The surface this nanobody covers is made of a helical face, some neighbouring strands and exposed loops, with methionines and aromatic rings lying among acidic side chains. It belongs to a DUF6908 domain-containing protein from the PVC group of bacteria.

The target sequence is: MKALNKNTQAILDRLIAIAKAGGGHTKIDNAPGHFMAACVEIIGKVDGHNDLVSVAHYGEQNGDAMRDPDIVFEVSEIHAWPISYRNDYMGINNEAVEYDENGMFHGCRRKMQADITDCANMLLRNIAAQQGI

The starting nanobody is: QVQLQESGGGLVQPGGSLRLSCAASGRISDDTSRSWFRQAPGKEREFVAVAFWGSDAKFYADSVQGRFTVSRDDAKNTVYLQMNSLKPEDTAVYYCAIISNLGPEKRALYWGQGTQVTVSA

Here is the predicted structure of the unmutated complex.
């Protein structure tokens, strides 16, 4: 799996800390009218103890929330890497990592996962700059 | 105001190749993405490919993965779509769009006029 670069990992760690302080979720909107809010949510666990963390921007279409995008990360004490990318405006739902019915690692589409990591580095860097994190 | 102009469409036999260009006139924020969409007659517009500024990430629709390659030339403010191994199912009007990652909403700011691609024996 391709990991986030060091600076981007630090950004994700800060976002997770904010979400944990907010009861497992937060909406970071420090520049309303200028930038999209960043929504961070701990949405589950895999491998018995690794958190799944969503970092997303949301738009709205006909009253429905639209992910633009939503990147989910698997987070442990020693790593964080993205496992999926979703963009509802583009019809993209790329799930790079698969888990079995017990939530254990089952497989990885390595090229897809690496491409999501490159996009995640960009997303997190942009959120940090836009939101002053 | 930004204008987008697609070019490079045409008639090609199955298995052939075409390269589409989308040139932007006017100033556009560097924090944007360039997307290709297509619309076949009687069908809804569908996503084809996206290239991001500030990243090497590129995403493709499943139907074109491995055959199409999106690229950009920042100096020329131009995005390209290299289409190889073309199939009759790729016949459509191809549009480029610029999507801003800045501002209070992330949505398409500009659409091009479209360029026709026809793949037929």
């Amino acid at each position: 799996m391709k990991a986030l670069n060091k600076n981007t990992q630090a950004i994700l760690d800060r976002l997770i800390a904010i979400a944990k302080a907010g009861g497992g979720h937060t909406k970071i909107d420090n520049a309303p009218g200028h930038f999209m809010a960043a929504c961070v949510e701990i949405i589950g666990k895999v491998d018995g103890h690794n958190d799944l963390v969503s970092v997303a921007h949301y738009g709205e279409q006909n009253g429905d929330a639209m992910r633009d995008p939503d990147i989910v990360f698997e987070v442990s004490e020693i790593h964080a890497w993205p496992i999926s990318y979703r963009n509802d405006y583009m019809g993209i739902n790329n799930e790079a990592v698969e888990y079995d019915e017990n939530g254990m690692f089952h497989g990885c589409r390595r090229k897809m996962q690496a491409d999501i990591t490159d996009c995640a580095n960009m997303l997190l860097r942009n959120i940090a700059a836009q939101q002053g994190i | 105001q930004v204008q987008l102009q697609e070019s490079g469409g045409g008639l090609v036999q199955p298995g052939g190749s075409l390269r589409l260009s989308c040139a932007a006139s006017g100033r556009i924020s560097d924090d944007t993405s360039r997307s290709w969409f297509r619309q076949a007659p009687g069908k809804e517009r569908e996503f084809v490919a996206v290239a991001f500024w500030g990243s090497d990430a590129k995403f493709y629709a499943d139907s074109v993965q491995g055959r199409f390659t999106v690229s950009r030339d920042d100096a020329k403010n131009t995005v390209y779509l290299q289409m190889n191994s073309l199939k009759p199912e790729d016949t459509a009007v191809y549009y480029c769009a610029i999507i801003s990652n800045l501002g209070p909403e992330k949505r398409a700011l500009y659409w091009g006029q479209g360029t026709q691609v026809t793949v037929s024996a």

Residues are numbered sequentially along each chain, with no antibody numbering scheme. All structures and effects on binding described here are computed, not measured. Each round alters the working design, meaning the best one so far, and is compared with it. Changes always refer to nanobody residues.

What does Ser55Leu, in CDR2, do in the first round? Predicted binding is essentially unchanged, and the starting sequence remains the working design. Serine already rests against the target's helical Met122, and leucine does the same. The nanobody's Pro104 gains contact with target Phe35 while its Ala57 loses target Cys119, so the small gains and losses may cancel.

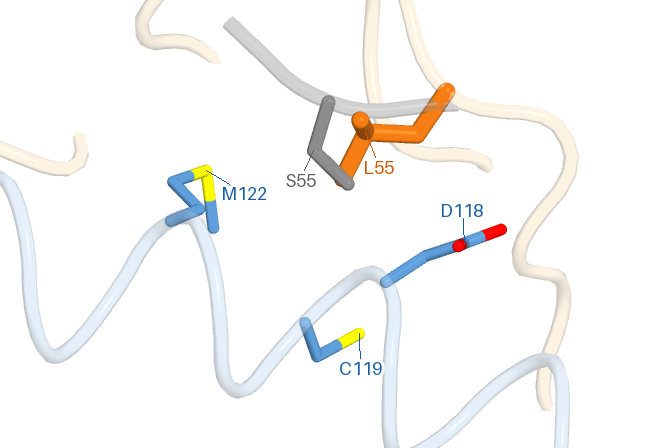
Ser55Leu near target Asp118, Cys119 and Met122, with the old side chain in gray, the new one in orange and the target's residues in blue. These views use one predicted model apiece and draw its polar contacts as dashes; a bond that most other predictions lack is treated as absent in the text.

How does Gly54Val, one position earlier, compare? It is expected to reduce affinity and is set aside. The glycine only grazes the target's Met122 and Arg125, and with valine the complex cannot be modelled reliably. The loop may need glycine's backbone freedom, or lack room for a branched side chain.

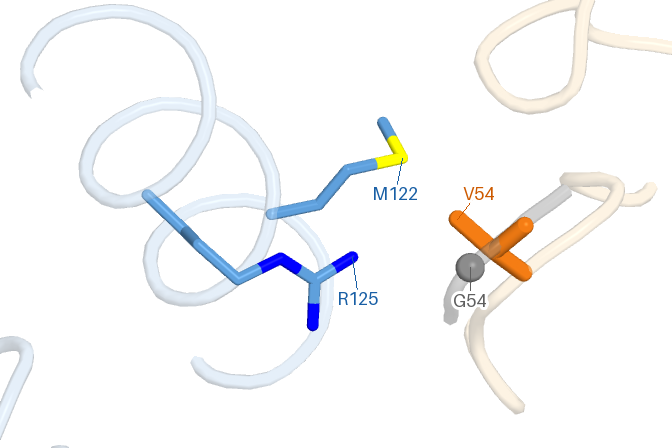
Gly54Val beside target Met122 and Arg125.

What happens with Ser55Arg? This change comes out behind in the prediction and is not kept. Serine's contact with target Met122 gives way to an uncertain binding position. Since leucine is tolerated here, a long, charged side chain may be a poor partner for the nonpolar methionine, even with the target's Asp118 nearby.

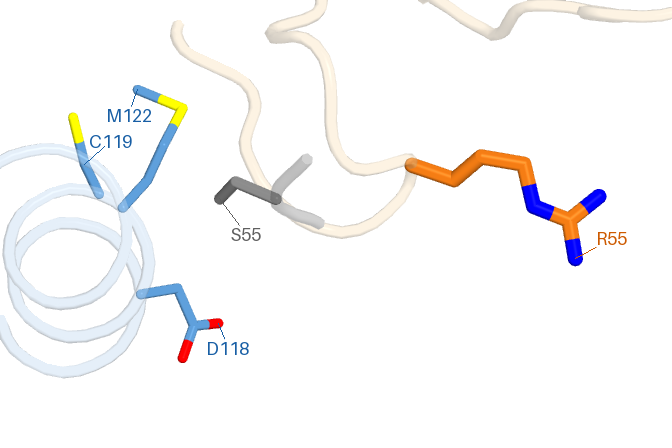
Ser55Arg overlaid on the earlier design's pose, with target Asp118, Cys119 and Met122.

What is the effect of Phe59Lys, also in CDR2? Predicted binding is reduced, so phenylalanine stays. Its ring sits between the target's strand residues Tyr85 and Ile92 and the helical Asp115, Ile116 and Cys119. The lysine variant finds no dependable placement. Lysine could in principle pair with Asp115, but that probably cannot replace a flat ring in largely hydrophobic surroundings.

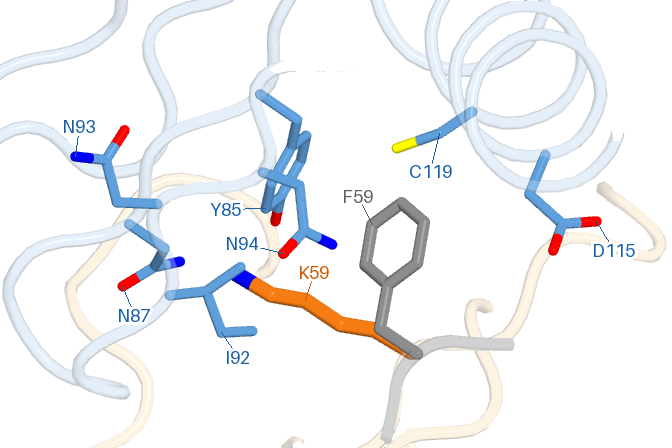
Phe59Lys overlaid on the earlier design's pose, among target Tyr85, Ile92, Asp115 and Cys119.

How does the design respond to Lys106Ile in CDR3? The variant falls behind in the prediction and is dropped. Lysine lies against the target's Met36 and Asp68 and hydrogen-bonds to the Asp68 backbone. With isoleucine, the model cannot settle on a complex. A shorter, nonpolar side chain cannot donate a hydrogen bond and brings no positive charge to this acidic spot, which may explain the loss.

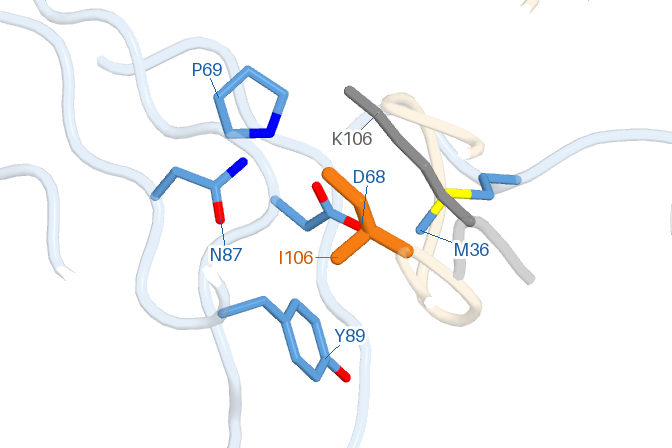
Lys106Ile overlaid on the earlier design's pose, near target Met36, Asp68 and Tyr89.

What about Asp31His + Phe59Trp, spanning CDR1 and CDR2? The pair is expected to reduce affinity, and neither change is kept. Asp31 hydrogen-bonds to the target's Asn126, while Phe59 fills the site between helix and strands. The variant's placement is unreliable. Histidine might disrupt the hydrogen bond or tryptophan might be too large, but this round cannot separate the two.

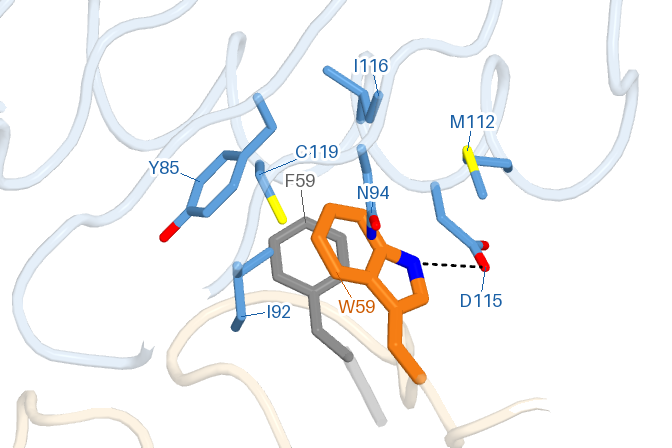
Phe59Trp among target Tyr85, Ile92, Asp115, Ile116 and Cys119.

Where does Ser35Asp, in CDR1, leave the design? Predicted binding is reduced, and the serine is retained. It makes only glancing contact with target Met90, yet the aspartate variant yields no trustworthy complex. A plausible reason is the cost of confining a negative charge beside a methionine that the nanobody covers with hydrophobic residues.

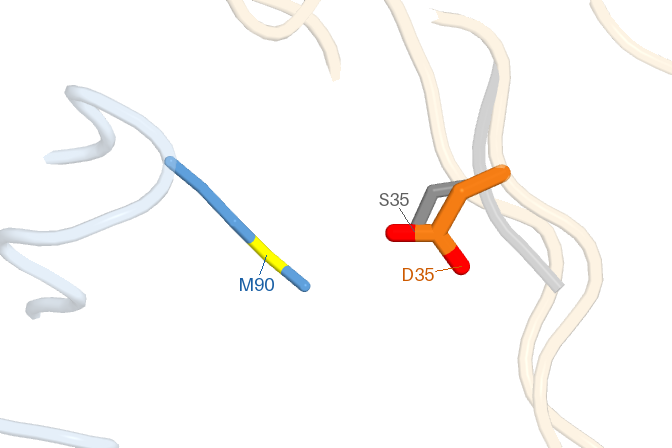
Ser35Asp next to target Met90.

How does Ser55Lys + Leu102Phe, in CDR2 and CDR3, fare? It comes out behind in the prediction and goes no further. Ser55 touches target Met122, and Leu102 skims the target's His34, Phe35 and Gln130. After the changes, the binding position is uncertain. Lysine at 55 resembles the earlier arginine, though the bulkier ring at 102 could equally be responsible.

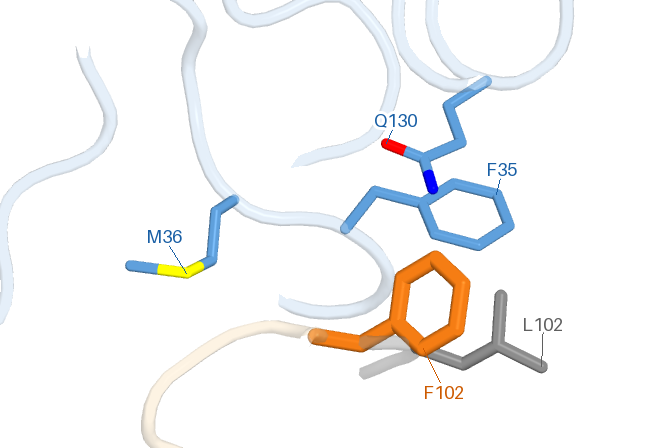
Leu102Phe near target Phe35, Met36 and Gln130.

What does the prediction make of Phe59Tyr? Affinity is expected to fall, so the working design stands. Tyrosine adds only a hydroxyl to the ring lying among target Tyr85, Ile92, Asp115, Ile116 and Cys119, yet the complex is no longer modelled with confidence. Taken with the lysine and tryptophan variants, this suggests a site with little tolerance for extra polarity or bulk.

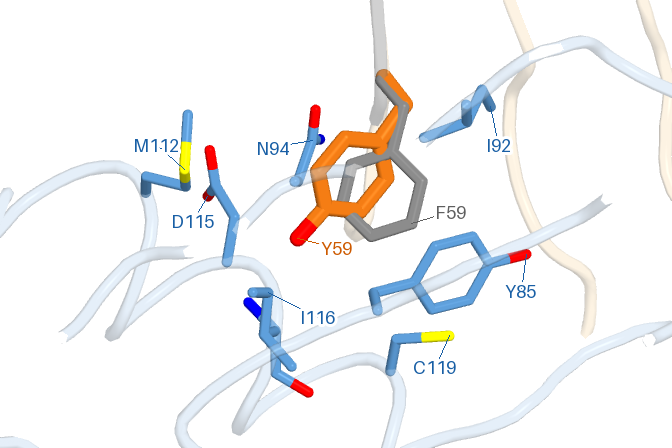
Phe59Tyr overlaid on the earlier design's pose, among target Tyr85, Ile92, Asp115, Ile116 and Cys119.

What follows from Glu105Val in CDR3? Predicted binding is improved, and this variant becomes the working design. Glutamate has no consistent contact with the target. Valine nestles against the target loop of Gly33, His34, Phe35 and Met36, and its backbone hydrogen-bonds to that of His34. The nanobody's Leu102 also gains contact with target Pro69, Met122 and Leu123. A compact hydrophobic residue seems to let CDR3 settle against the loop, which a charged one that prefers water does not.

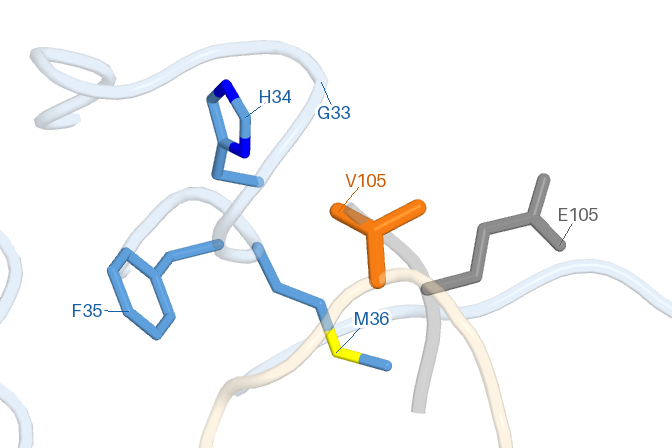
Glu105Val beside target Gly33, His34, Phe35 and Met36.

With Val105 in place, what does Val50Tyr + Phe52Leu do in CDR2? The combination is expected to reduce affinity and is discarded. Val50 touches the target's Met90, and Phe52 lies over its Cys119 and Met122. No reliable arrangement emerges for the variant. Tyrosine may crowd the methionine, or leucine may cover the helix less well than a ring, but neither is tested alone.

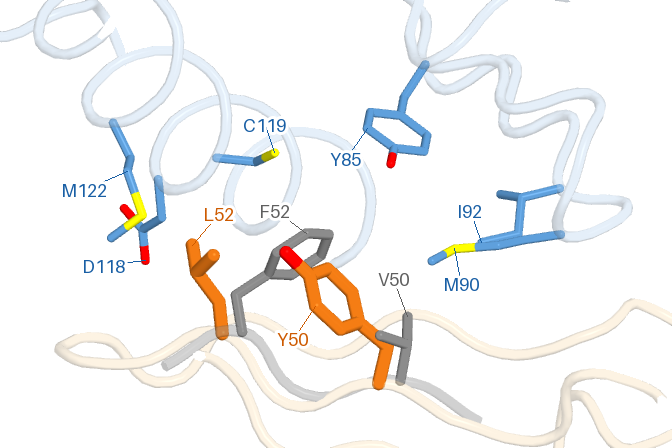
Val50Tyr + Phe52Leu near target Tyr85, Met90, Ile92, Cys119 and Met122.

How does Ser33Val + Gly103Leu, in CDR1 and CDR3, turn out? It lands far behind in the prediction, and both original residues stay. Ser33 just brushes target Met90, whereas Gly103 forms a backbone-to-backbone hydrogen bond with target Met36. The variant cannot be positioned with confidence. Adding a side chain where the backbones approach so closely could push them apart, although valine at 33 may share the blame.

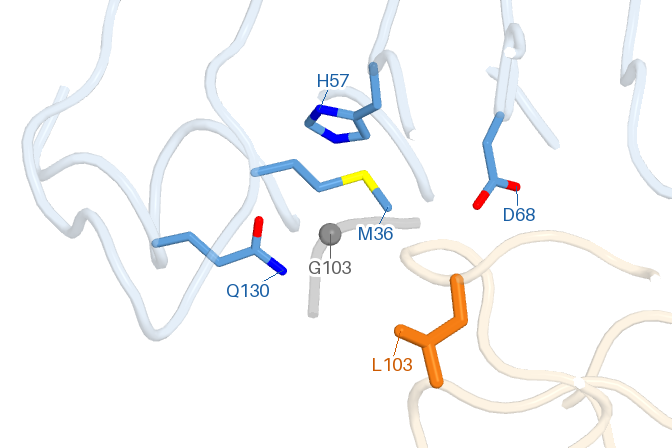
Gly103Leu overlaid on the earlier design's pose, near target Met36, His57, Asp68 and Gln130.

What comes of Ile99Arg in CDR3? Predicted binding stays about level, so the working design keeps isoleucine. That residue hardly reaches target Met90, while arginine forms a salt bridge with the target's Asp68 and leans on its Tyr89. The nanobody's Arg107 gains contact with target Met36, but its Leu102 loses both contact with target Pro69 and a backbone hydrogen bond to target Asn126. Those losses may offset the new charge pair.

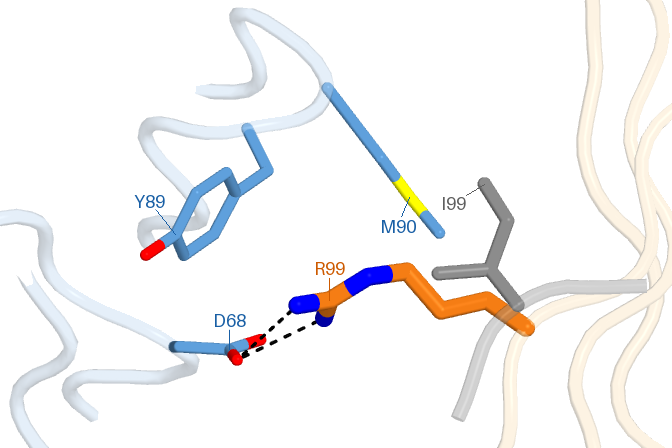
Ile99Arg with target Asp68, Tyr89 and Met90.

What is the result of Asp30Tyr + Ser55Asp, in CDR1 and CDR2? Predicted binding is greatly reduced, and the pair is rejected. Asp30 has no persistent target contact, and Ser55 now only grazes the target's Asp118 and Met122. The variant has no dependable binding position. An aspartate at 55 could be repelled by Asp118, which fits the other charged variants there faring poorly, but the tyrosine's part is unknown.

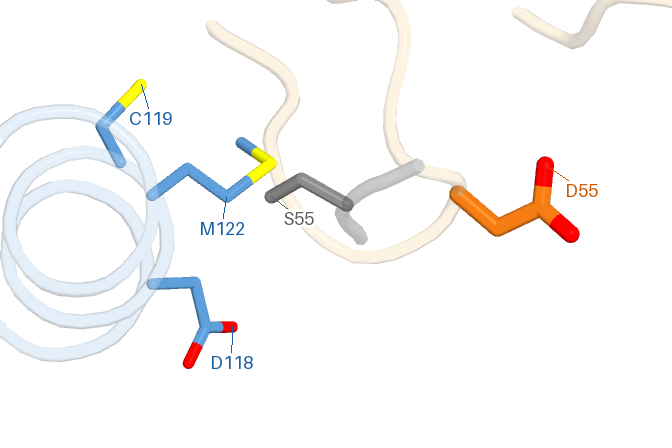
Ser55Asp near target Asp118, Cys119 and Met122.

How does Phe52Val + Ser100Tyr, in CDR2 and CDR3, measure up? It comes out behind in the prediction and is not carried forward. Phenylalanine covers target Cys119 and Met122, whereas valine scarcely reaches Cys119. Serine's faint contact with target Asp68 disappears, and tyrosine finds no steady partner. The nanobody shifts: its Arg107 meets target Met36, but its Leu102 leaves target Pro69, Met122 and Leu123. Reduced hydrophobic contact along the helix is a likely cause, though either change could drive the shift.

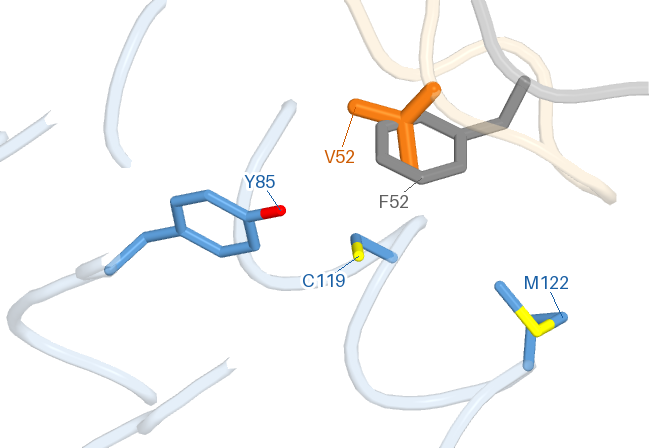
Phe52Val beside target Tyr85, Cys119 and Met122.

What does Ser55Leu + Ile99Arg do? Together they are expected to enhance affinity greatly, and both join Val105 in the working design. Leucine replaces serine's light touch with close contact against target Cys119 and Met122, and arginine again forms a salt bridge with target Asp68. These gains appear to outweigh the loss of Phe52's contact with target Met122 and Leu102's backbone hydrogen bond to target Asn126. Arg99 without Leu55 makes little difference, so the leucine matters here. Its own neutral round lacked Val105, however, so it could depend on Val105, Arg99 or both.

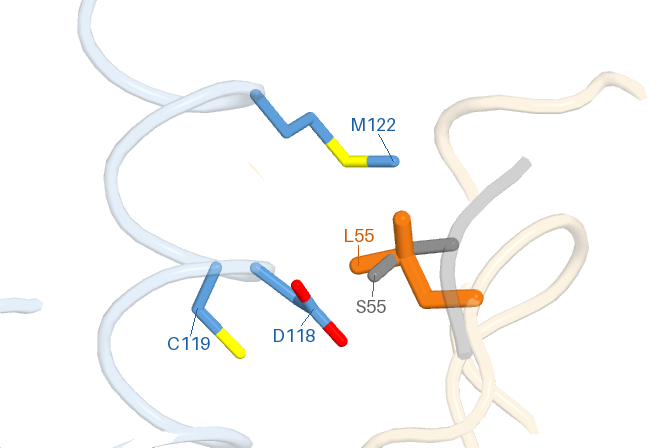
Ser55Leu with target Asp118, Cys119 and Met122.

On this background, what does Ser33Leu do in CDR1? Predicted binding is reduced, and serine stays. Serine brushes target Met90, and leucine makes only weak contact with Tyr85, Asn87 and Met90. The nanobody's Val50, Phe52 and Phe59 gain contact with target Ile92, Tyr85 and Asn94 respectively, but its Phe47 and Val50 both lose Met90. The larger side chain seems to disturb the fit around that methionine.

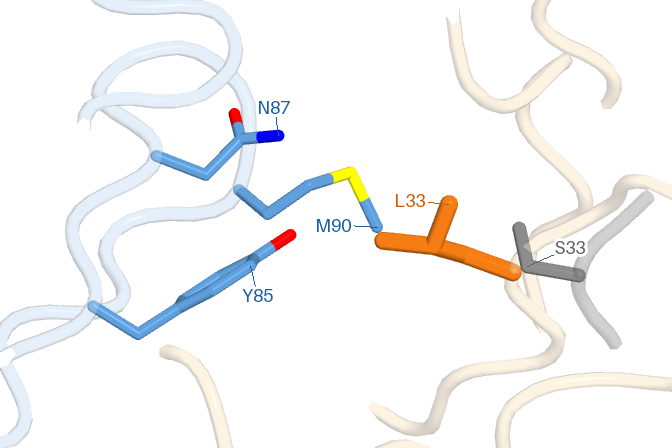
Ser33Leu near target Tyr85, Asn87 and Met90.

What is the outcome of Val50Leu in CDR2? It trails the working design in the prediction and is not adopted. Both valine and leucine rest against target Met90, and the nanobody's Phe52 and Pro104 even gain contact with target Met122 and Phe35 respectively. The contacts do not explain this result.

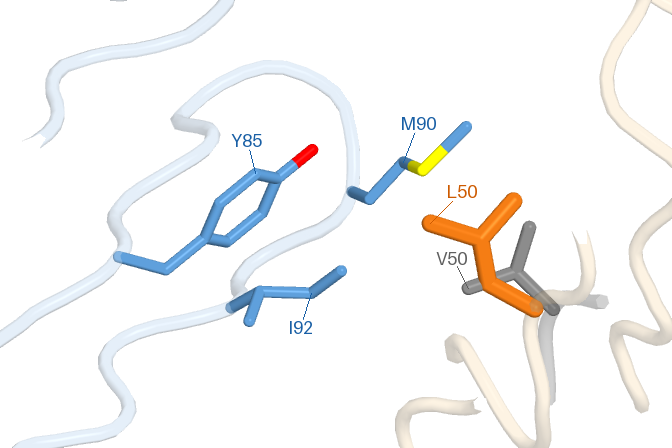
Val50Leu beside target Tyr85, Met90 and Ile92.

The best design overall carries Ser55Leu + Ile99Arg + Glu105Val. It comes out far ahead of the start in the prediction, although its modelled interface is only moderately confident.

Its sequence is: QVQLQESGGGLVQPGGSLRLSCAASGRISDDTSRSWFRQAPGKEREFVAVAFWGLDAKFYADSVQGRFTVSRDDAKNTVYLQMNSLKPEDTAVYYCAIRSNLGPVKRALYWGQGTQVTVSA

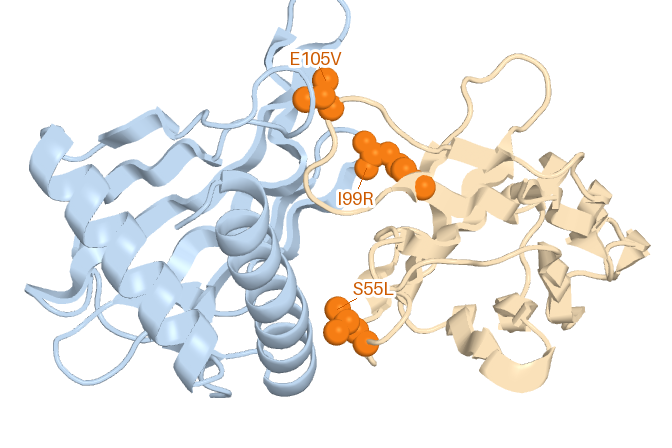
The final complex, with the target in pale blue, the nanobody in pale orange and the side chains that differ from the start as orange spheres.

Against this target, the predictions favor closely fitted hydrophobic side chains. On the target's helical face, Cys119 is covered by the nanobody's Phe52, Leu55 and Phe59, and Met122 by its Leu55 and Leu102. Phe59 also reaches target Tyr85, Asp115 and Ile116, and no replacement tried matches it. The target's Met90 is held by Val50 and the framework residues Phe37 and Phe47, with small serines preferred nearby at nanobody positions 33 and 35.

In CDR3, the predictions favor a compact nonpolar residue at 105 against the target loop from Gly33 to Met36, with Gly103 retained for its backbone hydrogen bond. Positive charge suits the target's Asp68, which pairs with the nanobody's Arg99 and Arg107 in the final model, though adding Arg99 is not enough by itself.

They argue against charge at nanobody position 55, an acid at 35, extra bulk at 33 or 50, and replacing Gly54, Phe59 or Lys106. Shrinking Phe52 or replacing Gly103 also looks unfavorable, with the caution that those changes appear only in pairs.